The target was the L,D-peptidoglycan transpeptidase YkuD (ErfK/YbiS/YcfS/YnhG family) from Streptomyces nymphaeiformis.

Target sequence: MGSKGVTDGATRQQSTWTTPSGTYTITEGFGVESGGTSMPYHVVTSDDWWVEDPESKFYNSMHGEAGADFPLTEAGERGSEHLLNYRTQYAKALVINFNRWPAVPGRGAGIFLHVNGSGATAGCVSVPRATMDRIMPWIKAGAHPRIAIG

Starting minibinder: DLERRIKEFAEKNGFNLLSAYIDYEDREAEFVFRDPSDSMILTGGFELSIDKNSEEEVLERVKAFLRSA

Folding the sequences together gives this model.
């Protein structure tokens, strides 16, 4: 959910942080539900976090609670996303590979293609559930999928 | 081949290779592994160096990634 982001897909870099225009690969998905996809996919449990603590060596990746070097909280400057908390938005999601290798702390984390929820999601791309349900069986890892933002 | 070598190294270290993409022209590498103990997905990538043996560079970088996982 990125509480530090701004308007998805249409924004300048000024005063707020947004995902820059560009083409990004999609390599895996995750969700509270099964994905109905041949993409690499993780079914989320309460153990799963998307790390957004800029001091963590796991910044901008998924990690469990064991071995965490980041606070297990969504609150504060070092907070991360507790993925199970977003059962509607993260019913099914795909990871957009922005700022991941190397992941530069502070440049933005947790950028996903996911289901519409209540309120705006900063930096992410959201679609209606029916649209997401069409994307998941269609998308194939062997096709090396990409998404254009901007 | 390179993908087989990556898969073998990953398996020796307890990971399953799910996807590997290496584009020598665009100098991109991306790889996706699964830790079968908790089904966690681990994804890495990097830009290939112009002046190195690309196959050995990829193996070197994958080994480093998995050791830090």
């Amino acid at each position: 959910m990125g509480s530090k982001g701004v308007t998805d897909g249409a924004t300048r870099q000024q005063s707020t942080w947004t995902t820059p225009s560009g083409t990004y690969t999609i390599t895996e998905g995750f969700g509270v539900e099964s994905g109905g996809t041949s993409m690499p996919y993780h079914v989320v449990t309460s153990d799963d976090w998307w790390v957004e603590d800029p001091e963590s060596k796991f910044y901008n990746s998924m990690h469990g609670e064991a071995g965490a070097d980041f606070p297990l909280t969504e609150a504060g400057e070092r907070g991360s996303e507790h993925l199970l908390n977003y059962r509607t938005q993260y019913a099914k999601a795909l990871v957009i590979n922005f700022n991941r290798w190397p992941a530069v702390p502070g440049r933005g984390a947790g950028i996903f293609l996911h289901v519409n929820g209540s309120g705006a999601t900063a930096g992410c791309v959201s679609v209606p559930r029916a649209t997401m349900d069409r994307i998941m069986p269609w998308i194939k890892a062997g096709a090396h999928p990409r998404i254009a933002i901007g | 081949d390179l993908e087989r070598r990556i898969k073998e190294f990953a398996e020796k270290n307890g990971f399953n290779l799910l996807s590997a993409y290496i584009d020598y022209e665009d100098r991109e590498a991306e790889f996706v592994f699964r830790d079968p103990s908790d089904s966690m997905i681990l994804t890495g990538g990097f830009e290939l160096s112009i002046d190195k043996n690309s196959e050995e560079e990829v193996l070197e970088r994958v080994k480093a990634f998995l050791r830090s996982a």

All structures and binding effects here were model predictions, and experiments might show something different.

In the first round's variant, carrying Arg34Met, Ile41Ala and Phe46Leu, predicted recognition of the target was far poorer. No reliable binding pose emerged. Arg34 had hydrogen-bonded to the backbone of target Tyr41, which methionine's side chain cannot do, and Ile41 had rested on target Glu28 and Pro40, which alanine may be too short to cover. Phe46 had only grazed target Trp101. The starting design remained the template, the best design so far.

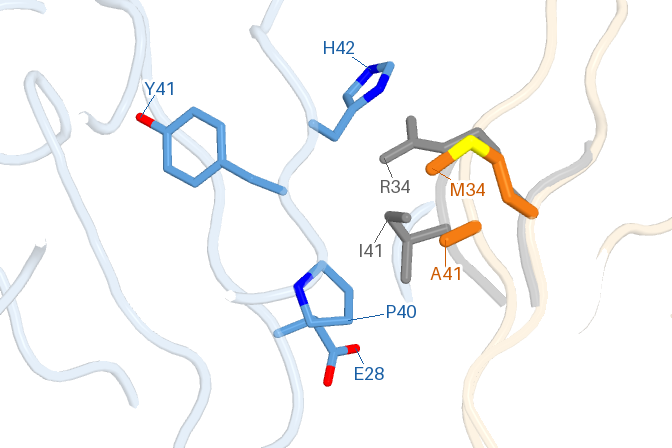
Ile41Ala and Arg34Met laid onto the earlier pose near target Glu28, Pro40, Tyr41 and His42, with old side chains gray, new ones orange and target residues blue. Dashes in these pictures mark polar contacts in a single prediction; the discussion ignores those that don't recur across predictions.

For Thr43Ala, computed affinity relative to the template stayed about level. Thr43, on the binder's third strand, had touched target Thr27 and Trp101 and hydrogen-bonded to target Glu28. The variant docked differently, with Ala43 against target Val125 and pairing backbones with target Ala148 and Gly150, so this said little about the original site. It was not kept.

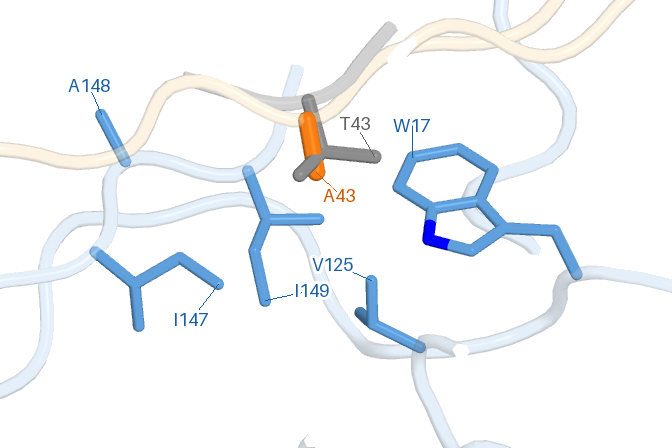
Thr43Ala near target Val125, Ile147 and Ala148, with the old binder laid onto the new pose.

Combining Val32Leu, Met40Thr and Gly44Leu greatly weakened predicted binding. Leu32 still met target Thr27 and Pro40, but Thr40 traded methionine's contacts with target Met62 and His63 for target His42, and Leu44 hardly reached the target. Binder Leu18 also lost target Pro40, and binder Asp38 came near the like-charged target Asp47. No single cause could be separated out.

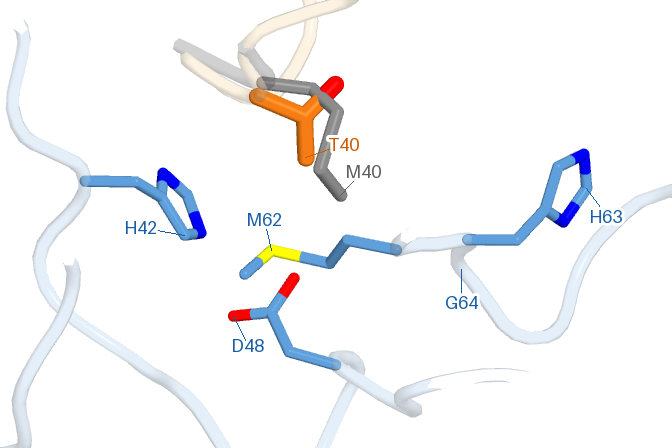
Met40Thr with target His42, Asp48, Met62 and His63.

With Leu18Ser, Glu28Lys and Glu30Phe, modelled recognition was much poorer. The binder found no dependable pose. Its Leu18 had covered target Pro40, its Glu28 had formed a salt bridge with target Arg146, and its Glu30 had hydrogen-bonded to target Thr25. Lysine could repel that arginine and phenylalanine cannot supply that hydrogen bond, so either might have contributed.

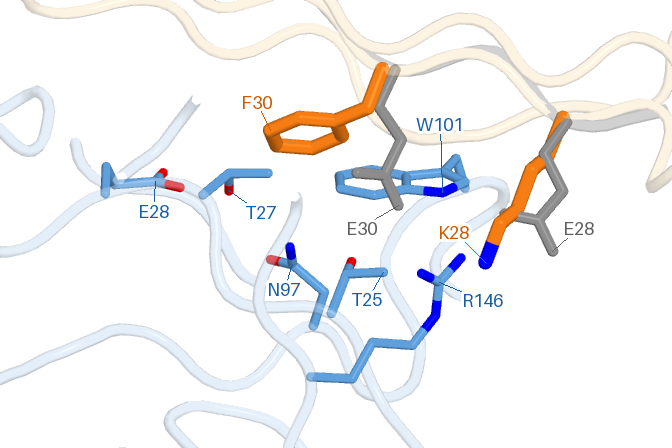
Glu30Phe and Glu28Lys laid onto the earlier pose near target Thr25, Trp101 and Arg146.

For Ser39Gly, expected affinity held roughly steady. This position hydrogen-bonded to target His42 through its backbone, which glycine did equally, so the serine side chain appeared dispensable. Elsewhere, binder Arg34 lost its bond to target Tyr41 while binder Glu30 gained one to target His144. The template was unchanged.

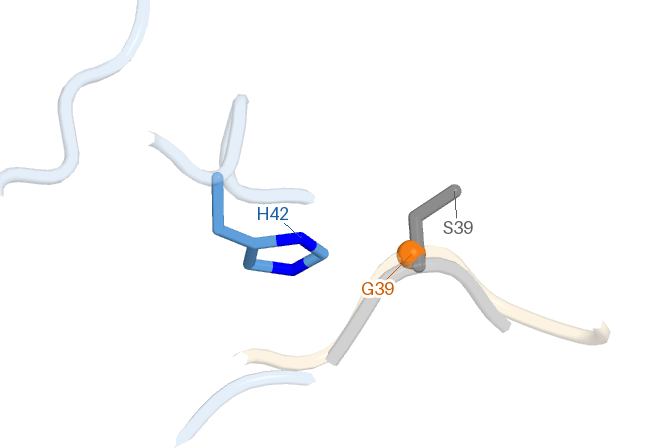
Ser39Gly beside target His42.

The consequence of Phe46Ala was sharply weakened binding in the prediction. Phe46 had only brushed target Trp101, while Ala46 made no lasting contact and the binder docked differently. So marginal a contact did not explain the loss. The ring may instead have supported the binder's own fold.

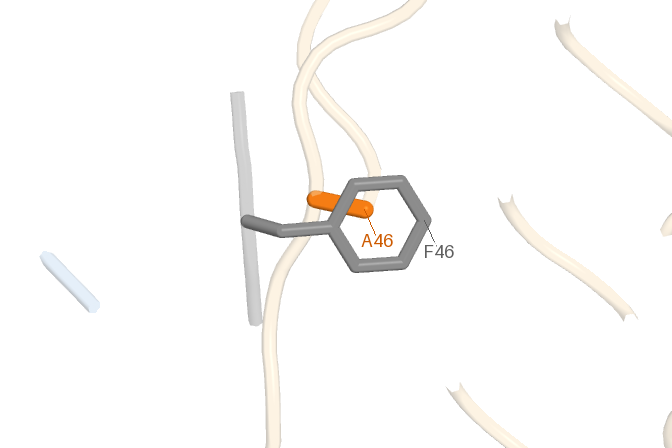
Phe46Ala, with the old binder laid onto the new pose and no target residue close enough to draw.

In the Glu28Phe, Met40Tyr and Thr43Glu variant, predicted recognition was poorer. Tyr40 added hydrogen bonds to target Asp47, Asp48 and Gly64. Phe28 lay against target Arg146 without the old salt bridge, though binder Asp23 and Asp26 now paired with that arginine. Glu43 bridged to target Arg100 but sat close to target Glu28, and repulsion between the acids may have offset the gains.

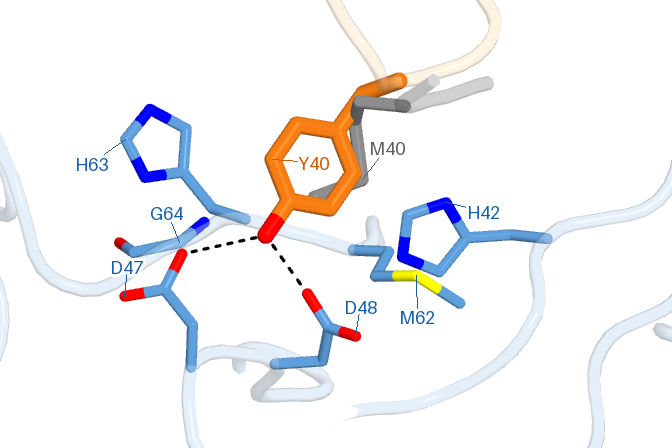
Met40Tyr among target His42, Asp47, Asp48, Met62, His63 and Gly64.

For Val32Phe, computed affinity fell steeply. Val32, on the second strand, had fitted against target Thr27 and Pro40, whereas Phe32 lay on target Val125 and Val127 in another pose. The original spot probably had too little room for an aromatic ring.

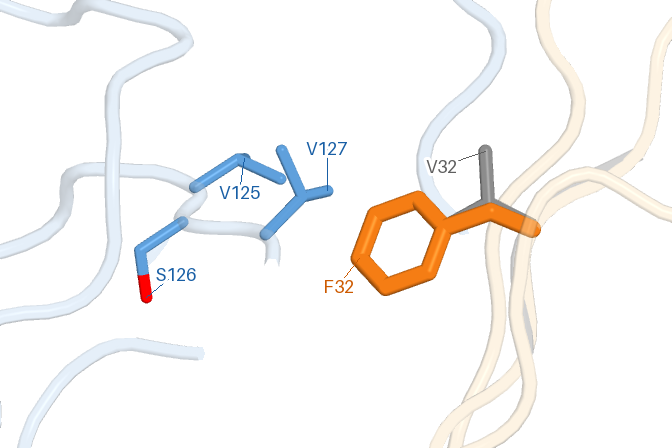
Val32Phe near target Val125, Ser126 and Val127, with the old binder laid onto the new pose.

Ile41Leu strengthened predicted binding. Leucine kept isoleucine's contacts with target Glu28 and Pro40 and also reached target Tyr41 and His42, while binder Glu30 settled against target Thr27. Leucine is the same size but branches farther from the backbone, which likely suited the shape of this surface. This variant became the template.

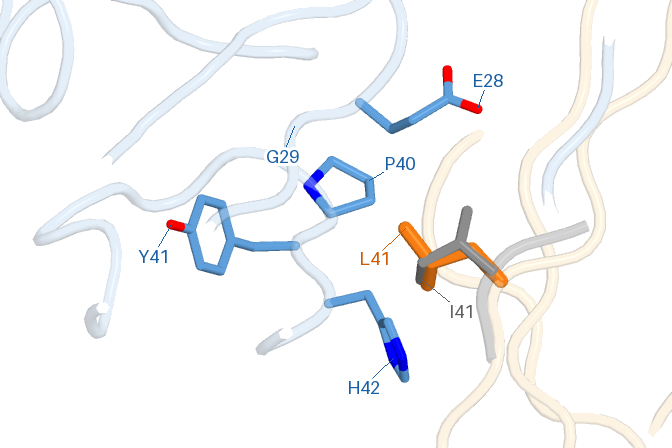
Ile41Leu with target Glu28, Pro40, Tyr41 and His42.

With Met40Tyr, Leu41Val and Ser54Asp, modelled recognition was far poorer. Tyr40 again hydrogen-bonded to target Asp47 and Asp48, but the shorter Val41 gave up target Tyr41 and His42. Position 54, on the binder's second helix, had no stable target contact before or after. Lost reach at position 41 was a plausible cause, though it was not tested alone.

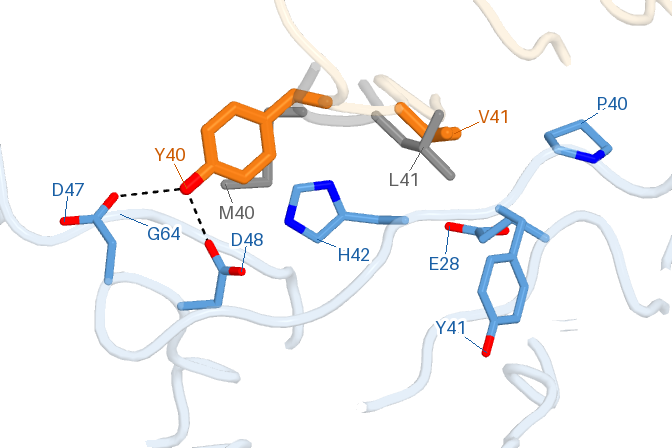
Met40Tyr and Leu41Val near target Pro40, Tyr41, His42, Asp47 and Asp48.

For Tyr21Ser, Glu30Tyr and Gly44Met, expected affinity dropped far below the template's. The pose changed. Ser21 lacked tyrosine's contact with target His144, Tyr30 lay on target Val125 instead of hydrogen-bonding to target Thr25, and Met44 just skimmed target Gly150. Losing the anchors at positions 21 and 30 may have let the binder move.

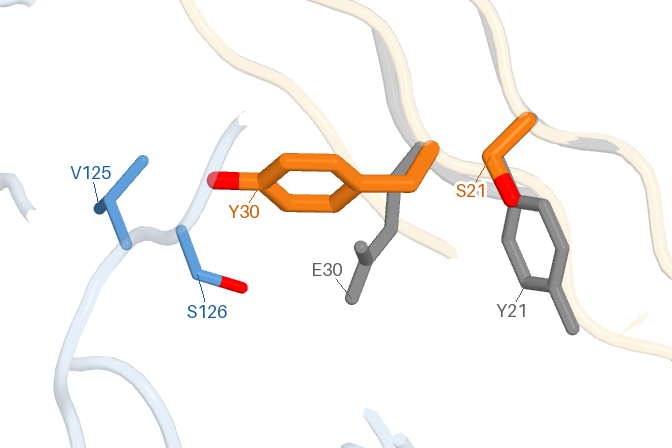
Glu30Tyr and Tyr21Ser near target Val125 and Ser126, with the old binder laid onto the new pose.

Together, Ser39Gly, Met40Arg and Gly44Ile strengthened computed binding. Arg40 formed salt bridges with target Asp47 and Asp48 and lay along target Met62 and His63, matching a patch that offered both negative charge and packing surface. Gly39 kept its backbone bond, and Ile44 only grazed target Trp101. Binder Thr43 gained a backbone hydrogen bond to that tryptophan, while binder Leu41 lost target His42. The credit could not be divided, and all three substitutions entered the template.

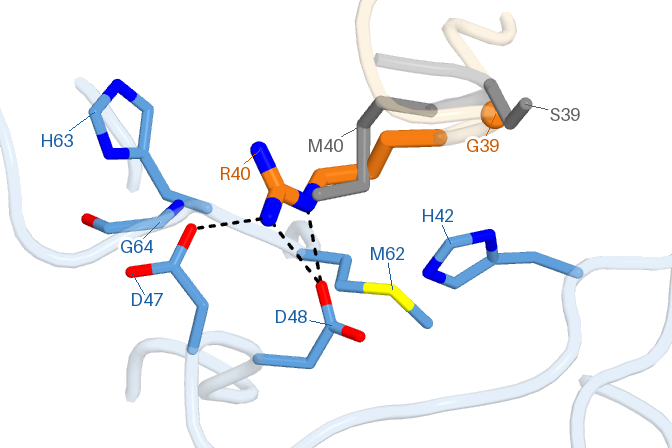
Met40Arg and Ser39Gly with target His42, Asp47, Asp48, Met62 and His63.

In the Asp38Ser variant, predicted recognition was intact. Either side chain at this loop position scarcely met target His42, which probably explained why removing the charge mattered little. The template kept Asp38.

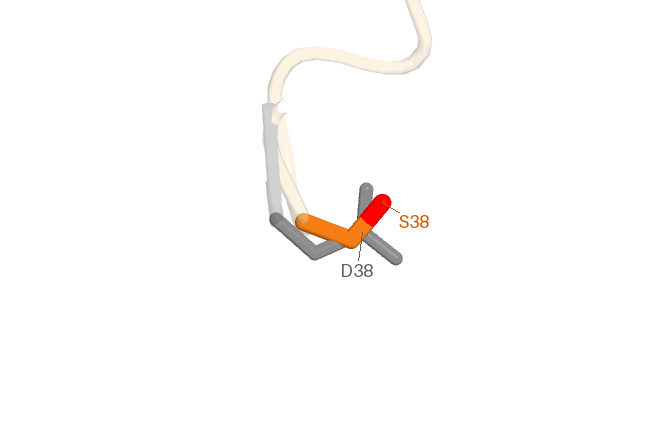
Asp38Ser, with no target residue close enough to draw.

For Thr43Ala on this newer template, modelled affinity stayed about level. This time the pose held. Alanine lost threonine's packing and its hydrogen bond to target Glu28 but retained the backbone bond to target Trp101, and binder Leu41 regained target His42. The threonine side chain seemed to add little overall, though it stayed in the template.

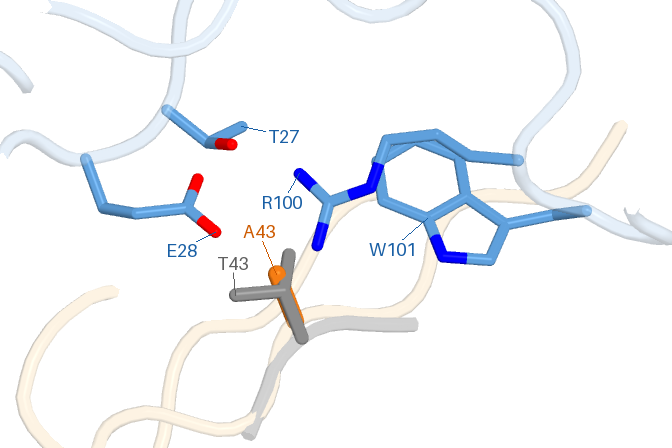
Thr43Ala beside target Thr27, Glu28, Arg100 and Trp101.

Leu18Glu preserved predicted binding. From the first strand, glutamate leaned on target Pro40 as leucine had, presumably through the nonpolar stretch of its side chain. With no clear gain, it was not adopted.

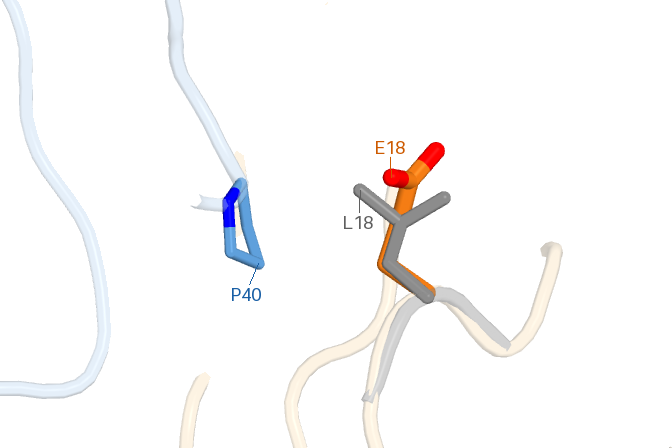
Leu18Glu against target Pro40.

In the Glu28Tyr, Gly39Tyr and Thr43Ile variant, computed recognition was poorer. The binder docked differently, with Tyr28 on target Met1 instead of bridging to target Arg146. Tyr39 left target His42 for the region around target Trp138, and Ile43 moved to target Val125 and Ile147. Both made new backbone hydrogen bonds, which apparently did not make up for the original interface.

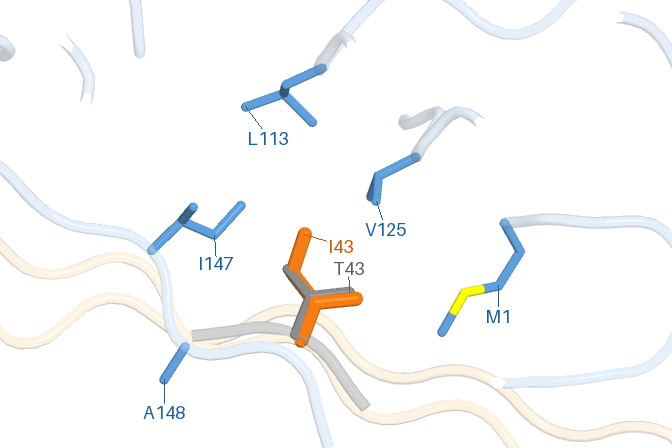
Thr43Ile near target Val125, Ile147 and Ala148, with the old binder laid onto the new pose.

For Arg40Val, expected affinity was about unchanged. Valine kept contact with target Met62 but lost target His63 and the salt bridges to target Asp47 and Asp48. Those bridges therefore looked dispensable, which cautioned against crediting arginine for the earlier gain. The template kept Arg40.

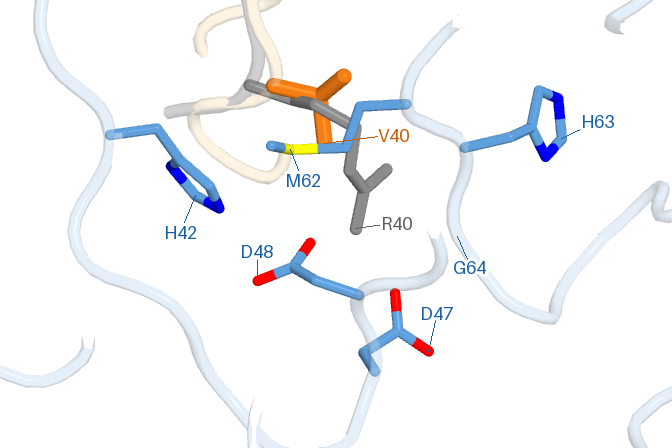
Arg40Val near target Asp47, Asp48, Met62 and His63.

The best design overall came from round twelve and carried Ser39Gly, Met40Arg, Ile41Leu and Gly44Ile. It was predicted to bind better than the start, with a confidently modelled interface.

Final sequence: DLERRIKEFAEKNGFNLLSAYIDYEDREAEFVFRDPSDGRLLTIGFELSIDKNSEEEVLERVKAFLRSA

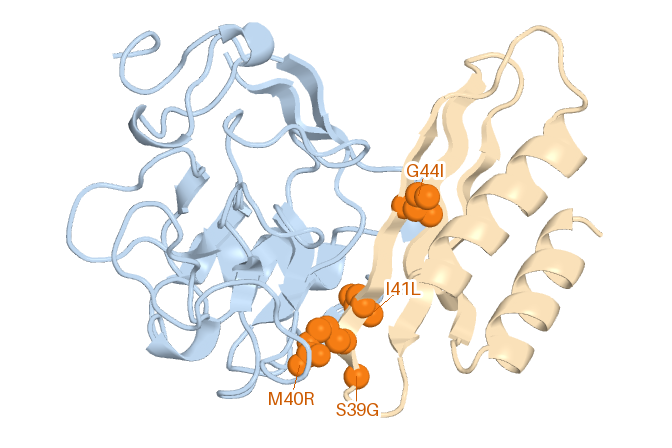
The whole final complex, with the target pale blue, the binder pale orange and side chains that differ from the start as orange spheres.

The predictions favored a binder whose strands presented moderately sized nonpolar side chains around target Pro40. The clearest preferences were leucine at binder position 41, against target Glu28, Pro40 and Tyr41, and a compact valine at 32, against target Thr27 and Pro40. They also favored keeping binder Tyr21 on target His144, and binder Glu28, Glu30 and Arg34 as polar partners for target Arg146, Thr25 and the Tyr41 backbone, although these were only ever changed in combinations.

Binder positions 39 and 43 supplied backbone hydrogen bonds to target His42 and Trp101 and managed with small side chains. Position 40 accepted arginine or valine against target Met62, and positions 18 and 38 tolerated polar replacements. The changes to avoid were an aromatic ring at 32, alanine in place of Phe46 and, less certainly, a shorter side chain at 41 or an acid at 43. Extra hydrogen bonds and salt bridges alone were no guarantee of better predicted binding.